# Notebook: a nanobody on the helices of a bacterial dehydratase

## How the starting design sits

The target is 4a-hydroxytetrahydrobiopterin dehydratase from Betaproteobacteria, an enzyme that helps recycle a pterin cofactor. The chain shown may be one domain of it. The binder is a nanobody, a single antibody domain that reaches its target through three loops, CDR1 to CDR3. Every structure here is a computed model, and every effect on binding comes from a prediction model's scoring of the interface, not from an experiment.

Target sequence: MAEFSGEWSVQKRPPRLARRYEFASYGATRGFLDDLAALSEQLGCYPDLNFARTHVNVSLGMNGEEPGTMERDFAMAADAIATRHAS

Starting design: QVQLQESGGGLVQAGGSLRLSCAASGRTSFINAMGWFRQAPGKEREFVATINLRGGTTYYTDSVKGRFTISRDNAKNTVYLQMNSLKPDDTAVYYCAANPLWTDKTRRPSSYDYWGQGTQVTVSS

A model of the two together, with the target as the first chain:
Amino acid sequence: MAEFSGEWSVQKRPPRLARRYEFASYGATRGFLDDLAALSEQLGCYPDLNFARTHVNVSLGMNGEEPGTMERDFAMAADAIATRHAS
Amino acid sequence: QVQLQESGGGLVQAGGSLRLSCAASGRTSFINAMGWFRQAPGKEREFVATINLRGGTTYYTDSVKGRFTISRDNAKNTVYLQMNSLKPDDTAVYYCAANPLWTDKTRRPSSYDYWGQGTQVTVSS
């Protein structure tokens, strides 16, 4: 059972966990960004973000070649949040 | 994923007490909000209580303040609702809910991604 979407990529040099999200509107994109900010504060995990009107690229640094507990928790929560904004 | 199982419901006389439990299983480490909602026959599901799993902050609907207490045992991945001074109006199916985020919106059913199947509480007069 996958812990987070297979659309997350694991990069090795430098080690990062990354995903792109797309939304139907600016409002959905903004809502997702607001919720990600809250998620970051709750987990103490602060990704690099690159975004535009209808997409968000999320990138988390990793300390090793595999995601740790915090990166996996962030990715799973971000996926659930994104689903809530998908319409 | 995340599964929630409620227990502790039953029949009790007015003025009595019940303690509900909600055990969370699966991948639960990303869950930061848990709460209780209830639904009486013919009515919409309504907010009862919610707890922030990281800081312990709680909110209650006005009709249960002073009578109900929500609490958590993080080691057991379980949240409790202690219901004292029960009234016939408290009769409902009680649902446990969980969500990754704790916000001012966690008092709305639409803010929760994960739900249990419910446990019946019946308060006789």
């Amino acid at each position: 059972m996958a812990e987070f979407s297979g659309e997350w990529s694991v990069q090795k040099r430098p080690p990062r966990l990354a995903r792109r999200y797309e939304f139907a509107s600016y409002g959905a994109t903004r809502g997702f960004l607001d919720d990600l900010a809250a998620l970051s504060e709750q987990l103490g995990c602060y990704p690099d973000l690159n975004f535009a009107r209808t997409h968000v690229n999320v990138s988390l640094g990793m300390n090793g070649e595999e995601p740790g507990t915090m990166e996996r928790d962030f990715a799973m929560a971000a996926d659930a949040i994104a689903t809530r904004h998908a319409s | 994923q995340v599964q929630l199982q409620e227990s502790g419901g039953g029949l009790v006389q007015a003025g009595g007490s019940l303690r509900l439990s909600c055990a969370a299983s699966g991948r639960t480490s990303f869950i930061n909000a848990m709460g209780w909602f209830r639904q009486a026959p013919g009515k919409e599901r309504e907010f009862v209580a919610t707890i922030n799993l990281r800081g312990g902050t709680t909110y209650y609907t006005d009709s249960v303040k002073g009578r109900f207490t929500i609490s958590r045992d993080n080691a057991k991945n379980t949240v409790y609702l202690q219901m004292n001074s029960l009234k016939p109006d408290d009769t409902a199916v009680y649902y446990c809910a969980a969500n990754p985020l704790w916000t001012d919106k966690t008092r709305r059913p639409s803010s929760y991604d994960y739900w249990g199947q419910g446990t019946q509480v019946t308060v006789s007069s």

Numbering runs sequentially along each chain, not by an antibody scheme.

The modelled binder sits on target helices. In CDR1, binder Arg27 forms salt bridges with target Glu3 and Asp73 and lies against Met76, though target Arg72, of like charge, is close by. Ser29 hydrogen-bonds to Asp73, Phe30 covers Asp73, Met76 and Ala77, and Asn32 rests on Gln42. In CDR2, the Arg54 side chain hydrogen-bonds to the backbone of Gln42. In CDR3, Leu101 fills a greasy patch formed by Asp35, Ala38, Leu39 and Ile81, the Trp102 backbone hydrogen-bonds to Gln42, and Asp113 pairs with Arg84.

## CDR1 aromatics and the tip of CDR3

The first variant carries Asn32 to Phe in CDR1 and Pro100 to Val in CDR3. Asn32 rests on target Gln42, and Pro100 touches only Ala77. Once both replacements are made, the binder is predicted to grip the target more tightly than the starting design does. Phe32 still lies on Gln42, while Val100 reaches Ala77, Ala80 and Ile81 and adds a backbone hydrogen bond to Gln42. A likely reason is the larger greasy contact at 100, though the pair is untested apart. This variant becomes the baseline.

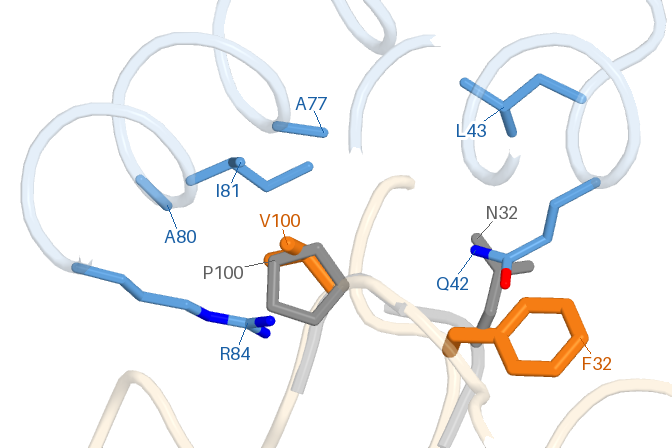
Close-up of Asn32 to Phe and Pro100 to Val, with the old side chains gray, the new ones orange, and target residues including Gln42, Ala77, Ala80 and Ile81 blue. Here and below, any dashes link polar atoms that lie close in one sampled model; a bond that most other predictions lack is treated as absent in the text.

Next come Phe30 to Pro in CDR1 and Leu101 to Ile in CDR3. Phe30 covers target Asp73, Met76 and Ala77; Leu101 sits among Asp35, Ala38, Leu39 and Ile81. If these replacements go ahead, the baseline is predicted to be the better binder of the target. Pro30 loses Ala77, Ile101 keeps only Asp35, and the backbone hydrogen bonds from Val100 to Gln42 and Ser111 to Arg84 disappear. The differently branched Ile probably fills the greasy patch less well. The baseline stands.

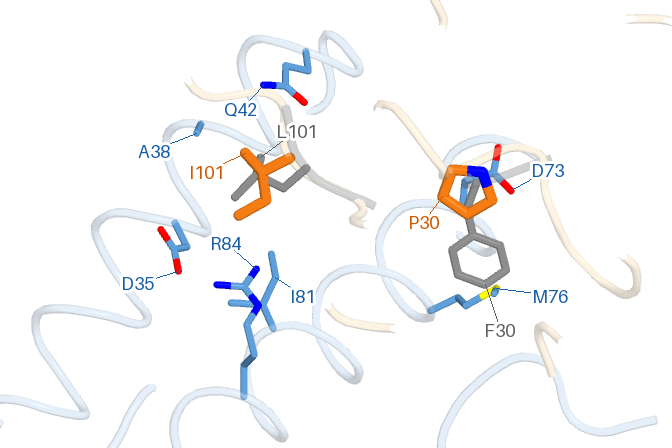
Close-up of Phe30 to Pro and Leu101 to Ile, with target Asp35, Ala38, Asp73, Met76 and Ile81 among the residues drawn.

Another variant stays within CDR1: Phe30 to Val and Phe32 to Asn. Phe30 lies over target Asp73, Met76 and Ala77, and Phe32 lies on Gln42. This variant's predicted engagement with the target likely fades. The model does not settle on a placement, so no new contacts can be read. Both replacements remove an aromatic ring, which may cost contact area. The baseline is kept.

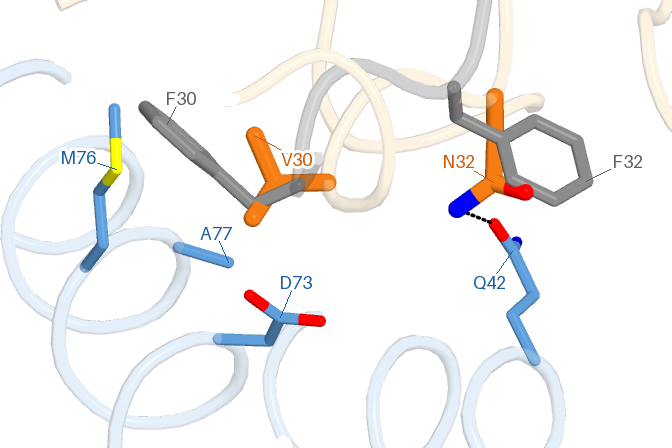
Close-up of Phe30 to Val and Phe32 to Asn, with target Gln42, Asp73, Met76 and Ala77 drawn.

## The greasy patch and the charged end of CDR3

Two CDR3 positions change here: Leu101 to Glu and Asp113 to Ser. Leu101 occupies the patch around target Ala38, Leu39 and Ile81, while Asp113 touches Ala80 and forms a salt bridge with Arg84. Here's my read on the pair: probably a large loss in affinity. The model gives no trustworthy arrangement of the new side chains. Glu101 would put a negative charge in a greasy patch that also holds target Asp35, a plausible cause of trouble. The baseline is unchanged.

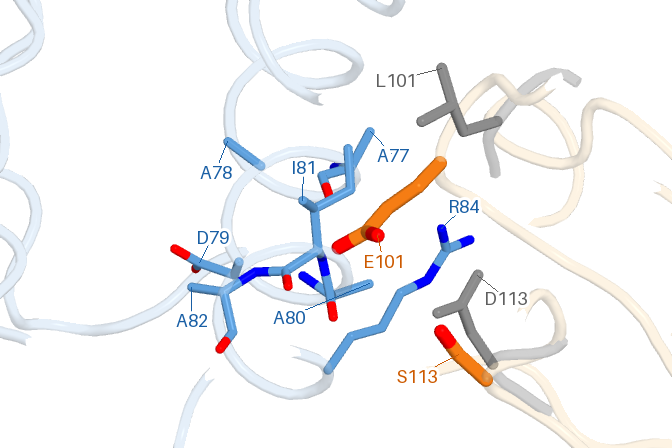
Close-up of Leu101 to Glu and Asp113 to Ser, the variant laid onto the earlier design's pose, with target Ala77, Ala80, Ile81 and Arg84 among the residues drawn.

Phe32 to Leu in CDR1 is joined by Asp113 to Asn in CDR3. Phe32 rests on target Gln42; Asp113 touches Ala80 and pairs with Arg84. With these replacements, the predicted hold of the binder on the target is about unchanged. Leu32 touches Gln42 and Leu43. Asn113 gives up the salt bridge, but its side chain hydrogen-bonds to the backbone of Ala80. Binder Asn99 gains a hydrogen bond to Arg84 and Arg27 lies against Arg72, while Val100 loses its bond to Gln42. Gains and losses may simply offset. The variant is not carried forward.

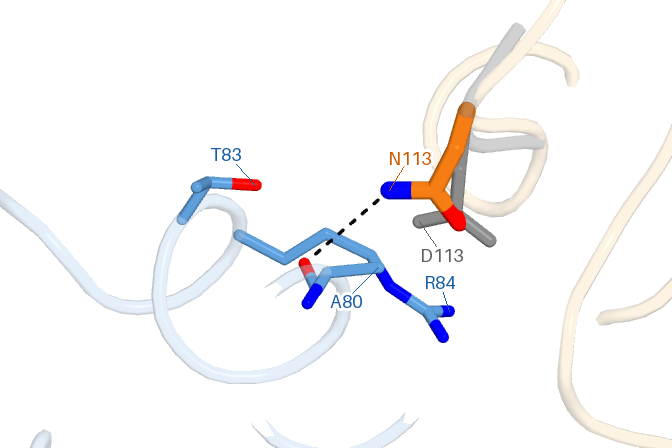
Close-up of Asp113 to Asn, with target Ala80, Thr83 and Arg84 drawn.

Ser29 to Glu in CDR1 comes with Ser111 to Asn in CDR3. Ser29 hydrogen-bonds to target Asp73, and in the baseline the backbone of Ser111 hydrogen-bonds to Arg84. Model output for this pair: badly impaired predicted binding to the target. Neither new residue is placed reliably. Glu29 would bring a negative charge up to negative Asp73, so repulsion is a fair suspicion. The baseline remains.

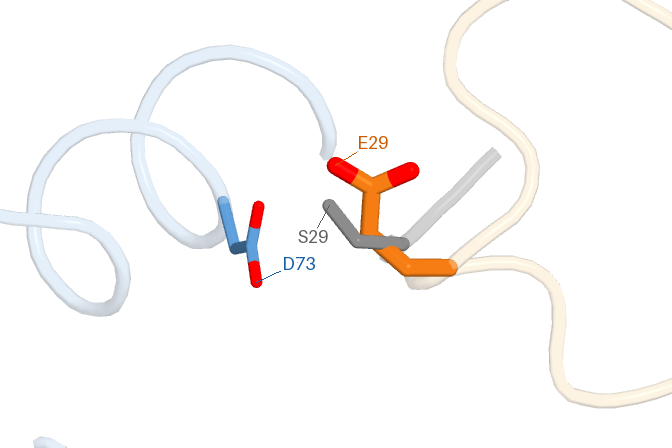
Close-up of Ser29 to Glu, with target Asp73 drawn.

## Arg27 and the middle of CDR3

Two CDR1 replacements follow, Arg27 to Asp and Phe30 to Trp. Arg27 pairs with target Glu3 and Asp73 and covers Met76; Phe30 covers Asp73, Met76 and Ala77. Once these are made, the binder is predicted to grip the target far more loosely than the baseline does. The interface is too uncertain to read. Asp27 reverses the charge facing two acidic residues, which probably hurts; the part played by Trp30 is unresolved. The baseline holds its place.

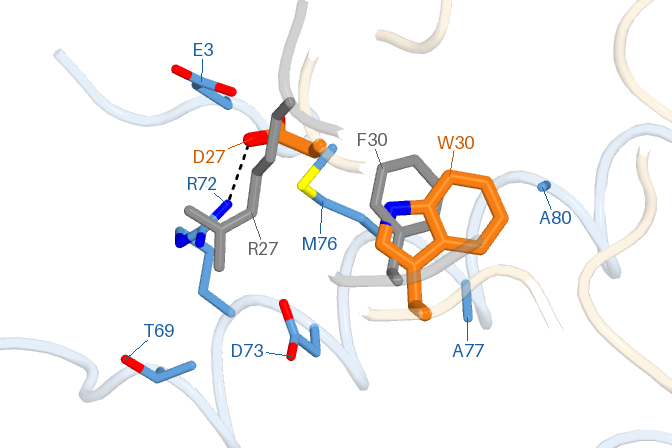
Close-up of Arg27 to Asp and Phe30 to Trp, with target Glu3, Asp73, Met76 and Ala77 among the residues drawn.

Arg27 to Leu in CDR1 is then paired with Val100 to Thr in CDR3. Arg27 makes the same salt bridges as before, and Val100 covers target Ala77, Ala80 and Ile81 while its backbone bonds to Gln42. If both go ahead, the baseline is predicted to be by far the better binder of the target. No dependable contacts emerge. Leu27 cannot pair with the acids, and Thr100 is more polar than the surface it faces; either could contribute. The baseline stays.

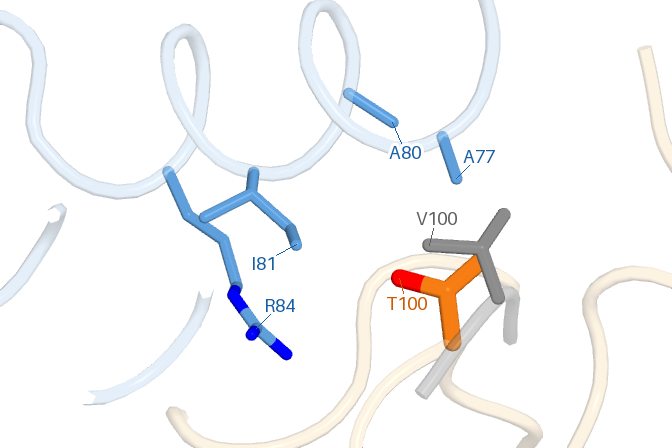
Close-up of Val100 to Thr, with target Ala77, Ala80, Ile81 and Arg84 drawn.

Leu101 to Asn and Ser110 to Asp are both in CDR3. Leu101 fills the patch of target Asp35, Ala38, Leu39 and Ile81, whereas Ser110 only grazes Arg84. This variant's predicted engagement with the target likely fades, and by a large margin. The model offers no firm placement. Asn101 is polar where the patch is mostly greasy, a likelier cause than Asp110, whose charge is opposite to that of Arg84. The baseline does not move.

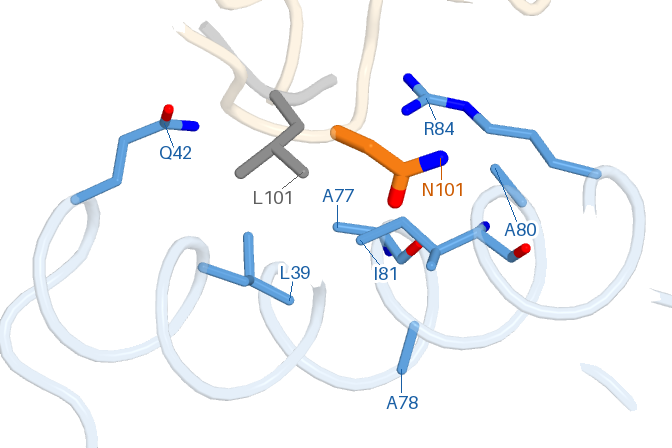
Close-up of Leu101 to Asn, the variant laid onto the earlier design's pose, with target Leu39, Gln42, Ala77 and Ile81 among the residues drawn.

Phe32 to Leu returns, now with Ser111 to Ala in CDR3. Phe32 rests on target Gln42, and the Ser111 backbone bonds to Arg84. Here's my read on this pair: probably a loss in affinity. Leu32 again reaches Gln42 and Leu43, but Ala111 only skims Arg84. Asn99 gains a hydrogen bond to Arg84, while Val100 loses its bond to Gln42 and Asp113 its contact with Ala80. The weakened CDR3 contacts are the probable reason. The baseline is retained.

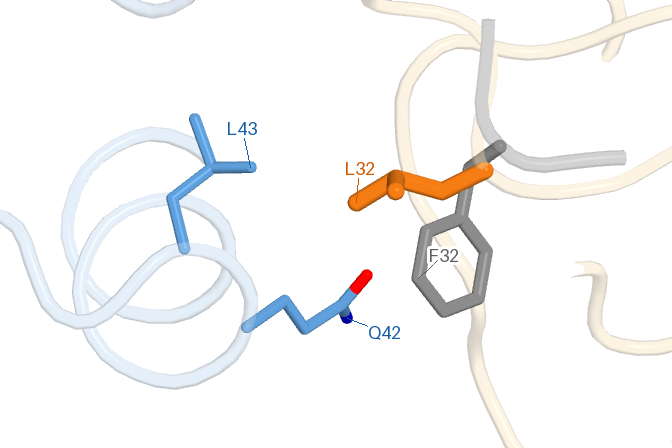
Close-up of Phe32 to Leu, with target Gln42 and Leu43 drawn.

## Ser29 and its neighbours

Ser29 to Arg in CDR1 is combined with Leu101 to Met in CDR3. Ser29 hydrogen-bonds to target Asp73; Leu101 sits in its patch against Ala38, Leu39 and Ile81. With these replacements, the predicted hold of the binder on the target loosens greatly. No reliable contacts can be read. Arg29 has a charge that could suit Asp73, so bulk is a better suspect than charge, but the pair leaves this open. The baseline persists.

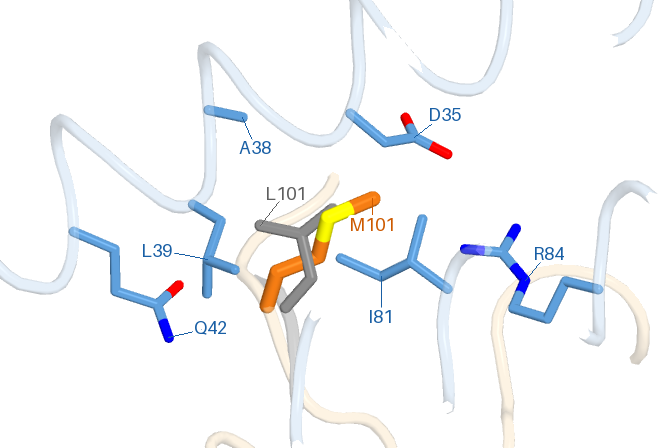
Close-up of Leu101 to Met, with target Asp35, Ala38, Leu39 and Ile81 among the residues drawn.

Two adjacent CDR1 residues change together, Ser29 to Trp and Phe30 to Ile. Ser29 bonds to target Asp73, and Phe30 covers Asp73, Met76 and Ala77. Model output for the pair: severely impaired predicted binding to the target. The new side chains have no settled position. Trp29 is much larger than Ser and Ile30 lacks an aromatic ring, so either change may matter. The baseline survives.

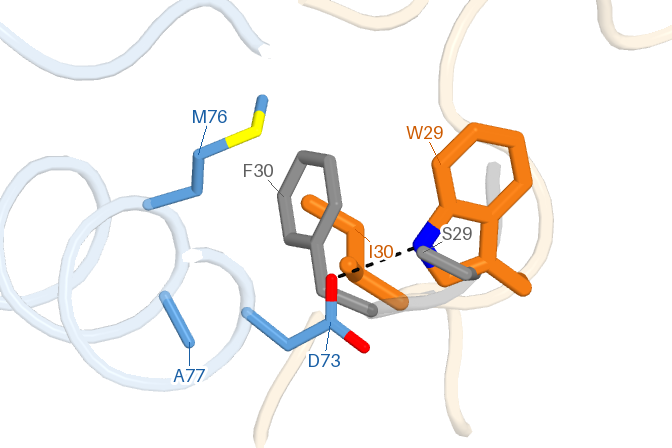
Close-up of Ser29 to Trp and Phe30 to Ile, with target Asp73, Met76 and Ala77 drawn.

Ser29 to Leu in CDR1 is tried with Tyr114 to Leu in CDR3. Ser29 makes its hydrogen bond to target Asp73, while Tyr114 makes only slight contact with Ala80. Once both are made, the binder is predicted to grip the target far more loosely than the baseline does. The modelled placement is unreliable. Leu29 cannot hydrogen-bond through its side chain, a probable part of the cost. The baseline continues.

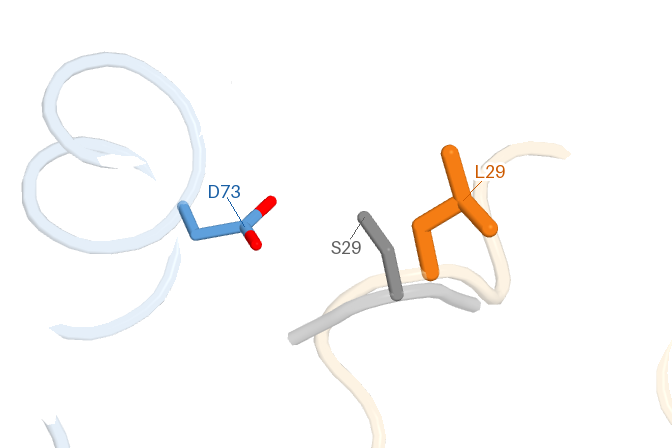
Close-up of Ser29 to Leu, the variant laid onto the earlier design's pose, with target Asp73 drawn.

Phe30 to Tyr in CDR1 accompanies Leu101 to Phe in CDR3. Phe30 lies on target Asp73, Met76 and Ala77, and Leu101 on Asp35, Ala38, Leu39 and Ile81. If this pair goes ahead, the baseline is predicted to be much the better binder of the target. The contacts cannot be resolved. Phe101 is greasy but bulkier than Leu, so a poor fit in the patch is possible. The baseline remains in force.

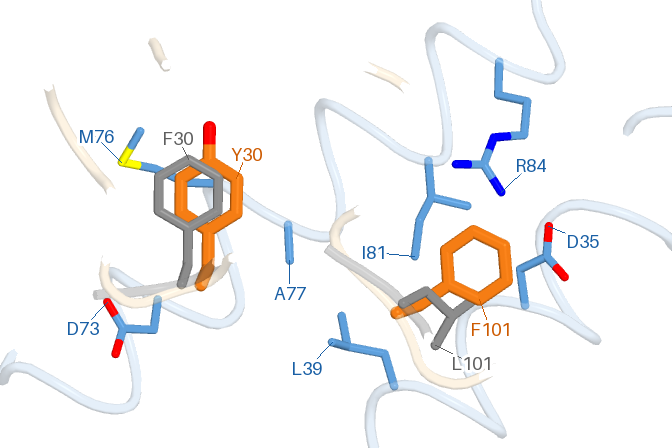
Close-up of Phe30 to Tyr and Leu101 to Phe, with target Asp35, Leu39, Asp73, Met76 and Ile81 among the residues drawn.

## The Arg84 side and the CDR1 surface

CDR3 takes two positive charges, Leu101 to Lys and Ser111 to Arg. Leu101 fills the greasy patch, and the Ser111 backbone bonds to target Arg84. This variant's predicted engagement likely fades, again by a wide margin. No clear arrangement appears. Arg111 would bring like charge towards Arg84, and Lys101 would put charge among greasy neighbours; both are plausible faults. The baseline is untouched.

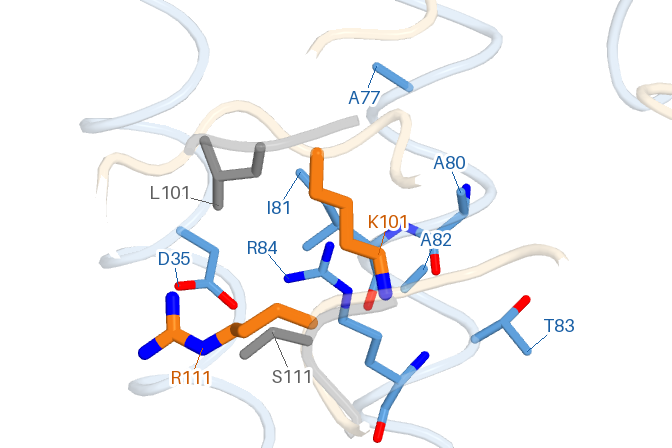
Close-up of Leu101 to Lys and Ser111 to Arg, the variant laid onto the earlier design's pose, with target Asp35, Ala80, Ile81 and Arg84 among the residues drawn.

Phe30 to His in CDR1 is paired with Tyr114 to Leu in CDR3. Phe30 covers target Asp73, Met76 and Ala77; Tyr114 just reaches Ala80. Here's my read on the two: probably a loss in affinity. The model leaves the new contacts undecided. His30 is aromatic but smaller and more polar than Phe, which may suit Met76 and Ala77 less well. The baseline is still the one to beat.

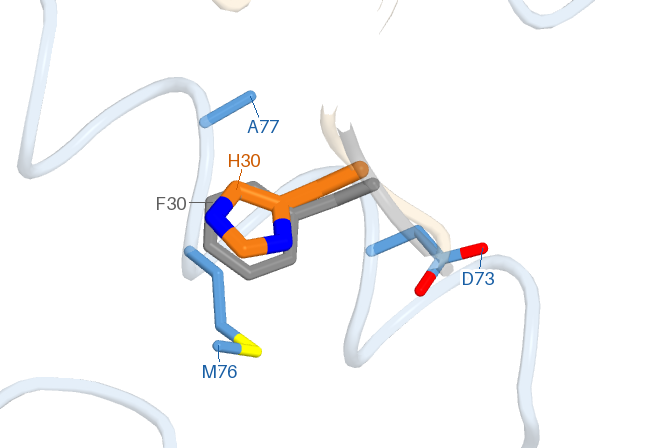
Close-up of Phe30 to His, with target Asp73, Met76 and Ala77 drawn.

Ser29 to Arg appears again, this time with Ser110 to Thr in CDR3. Ser29 hydrogen-bonds to target Asp73, and Ser110 has only marginal contact with Arg84. With both in place, the predicted hold of the binder on the target loosens. No confident contacts explain why, though the greater bulk of Arg29 is again a candidate. The baseline carries on.

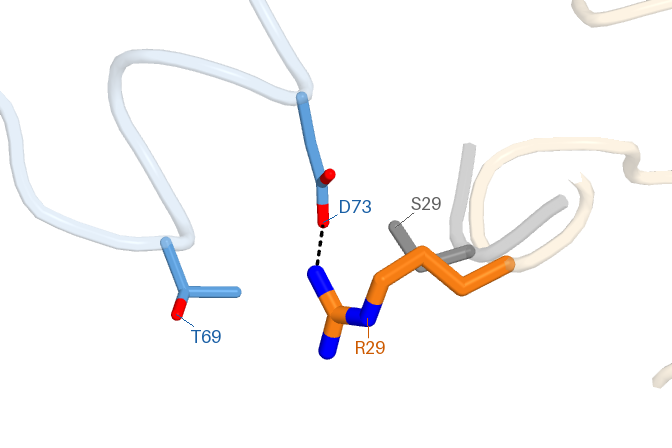
Close-up of Ser29 to Arg, with target Thr69 and Asp73 drawn.

Phe30 to Tyr returns with a different partner, Phe32 to Ile, both in CDR1. Phe30 covers target Asp73, Met76 and Ala77, and Phe32 lies on Gln42. Model output for this pair: improved predicted binding to the target. Tyr30 touches the same three residues and Ile32 still rests on Gln42. The contact pattern therefore does not explain the gain, and neither replacement can claim it alone. This variant is the new baseline.

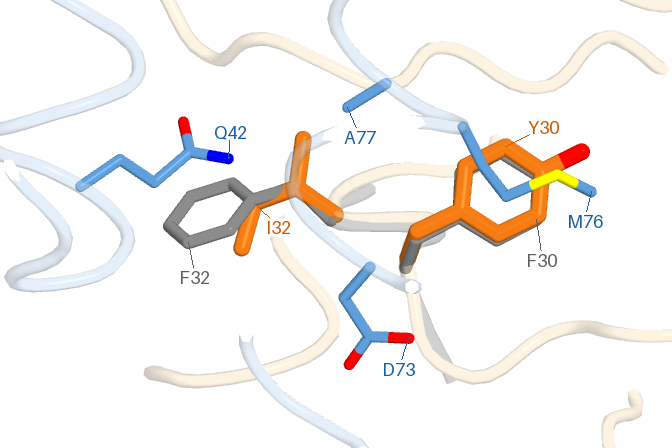
Close-up of Phe30 to Tyr and Phe32 to Ile, with target Gln42, Asp73, Met76 and Ala77 drawn.

In CDR3, Asn99 to Ala is made together with Ser111 to Gly. Asn99 only brushes target Arg84, while the Ser111 backbone hydrogen-bonds to it. Once both are made, the binder is predicted to grip the target more tightly than the baseline does. Ala99 still only brushes Arg84, and Gly111 keeps the backbone bond. That bond does not need the serine side chain, but the listed contacts do not account for the gain. This variant takes over as the baseline.

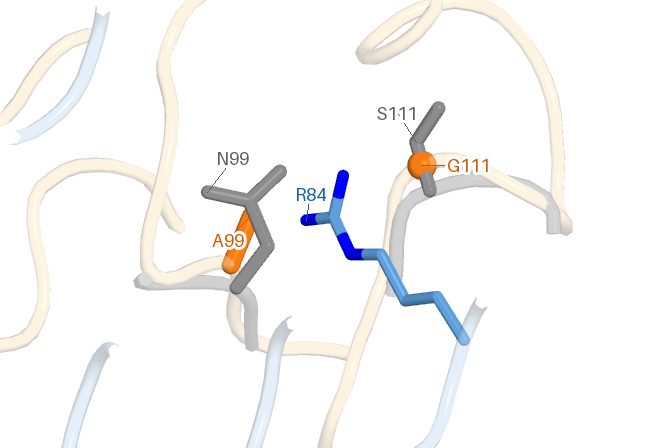
Close-up of Asn99 to Ala and Ser111 to Gly, with target Arg84 drawn.

## The design that results

No variant follows, so this baseline is the overall best, predicted to bind far better than the starting design. It differs by Phe30 to Tyr, Asn32 to Ile, Asn99 to Ala, Pro100 to Val and Ser111 to Gly.

Final design: QVQLQESGGGLVQAGGSLRLSCAASGRTSYIIAMGWFRQAPGKEREFVATINLRGGTTYYTDSVKGRFTISRDNAKNTVYLQMNSLKPDDTAVYYCAAAVLWTDKTRRPSGYDYWGQGTQVTVSS

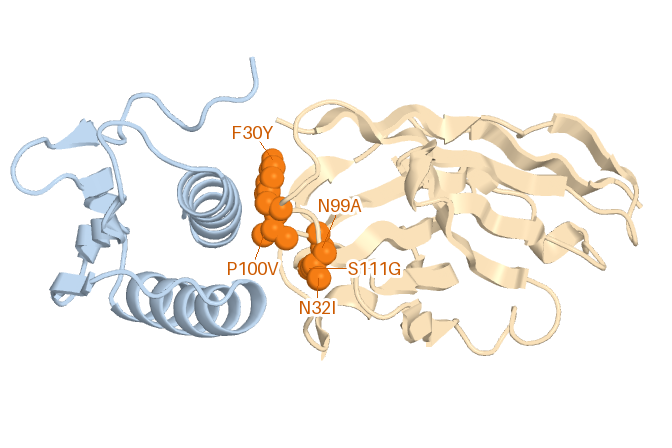
The whole final complex, with the target pale blue, the binder pale orange, and the side chains that differ from the start shown as orange spheres.

## What this target wants from a binder

The predictions favor a binder that keeps a greasy CDR3 core and a well-matched CDR1 edge. At 101, Leu is preferred to every replacement tried: polar, charged, and other greasy side chains all accompany losses. Greasiness alone therefore seems insufficient, and size and shape probably matter too, although each replacement had a partner. At 100, Val suits target Ala77, Ala80 and Ile81; Pro and Thr appear only in the weaker designs.

In CDR1, the predictions favor a positive Arg27 facing target Asp73, and a small Ser29 able to hydrogen-bond to the same residue. Every replacement at 29 is larger and accompanies a loss. Position 30 favors Phe or Tyr over target Met76 and Ala77, but Tyr fares well or badly depending on its partner. Position 32 tolerates greasy side chains against Gln42, with Ile in the best design.

Near target Arg84, Asp113 supplies a matching charge, yet Asn113 is tolerated beside Leu32, so that charge may not be essential. Position 111 favors Gly, which retains the backbone hydrogen bond; Asn, Ala and Arg there all accompany losses. The main things to avoid are negative charge facing Asp73, bulk at 29, and charged or polar groups in the patch that Leu101 fills. Because replacements were always made in pairs, these remain predicted preferences, and single replacements would be the clearest way to test them.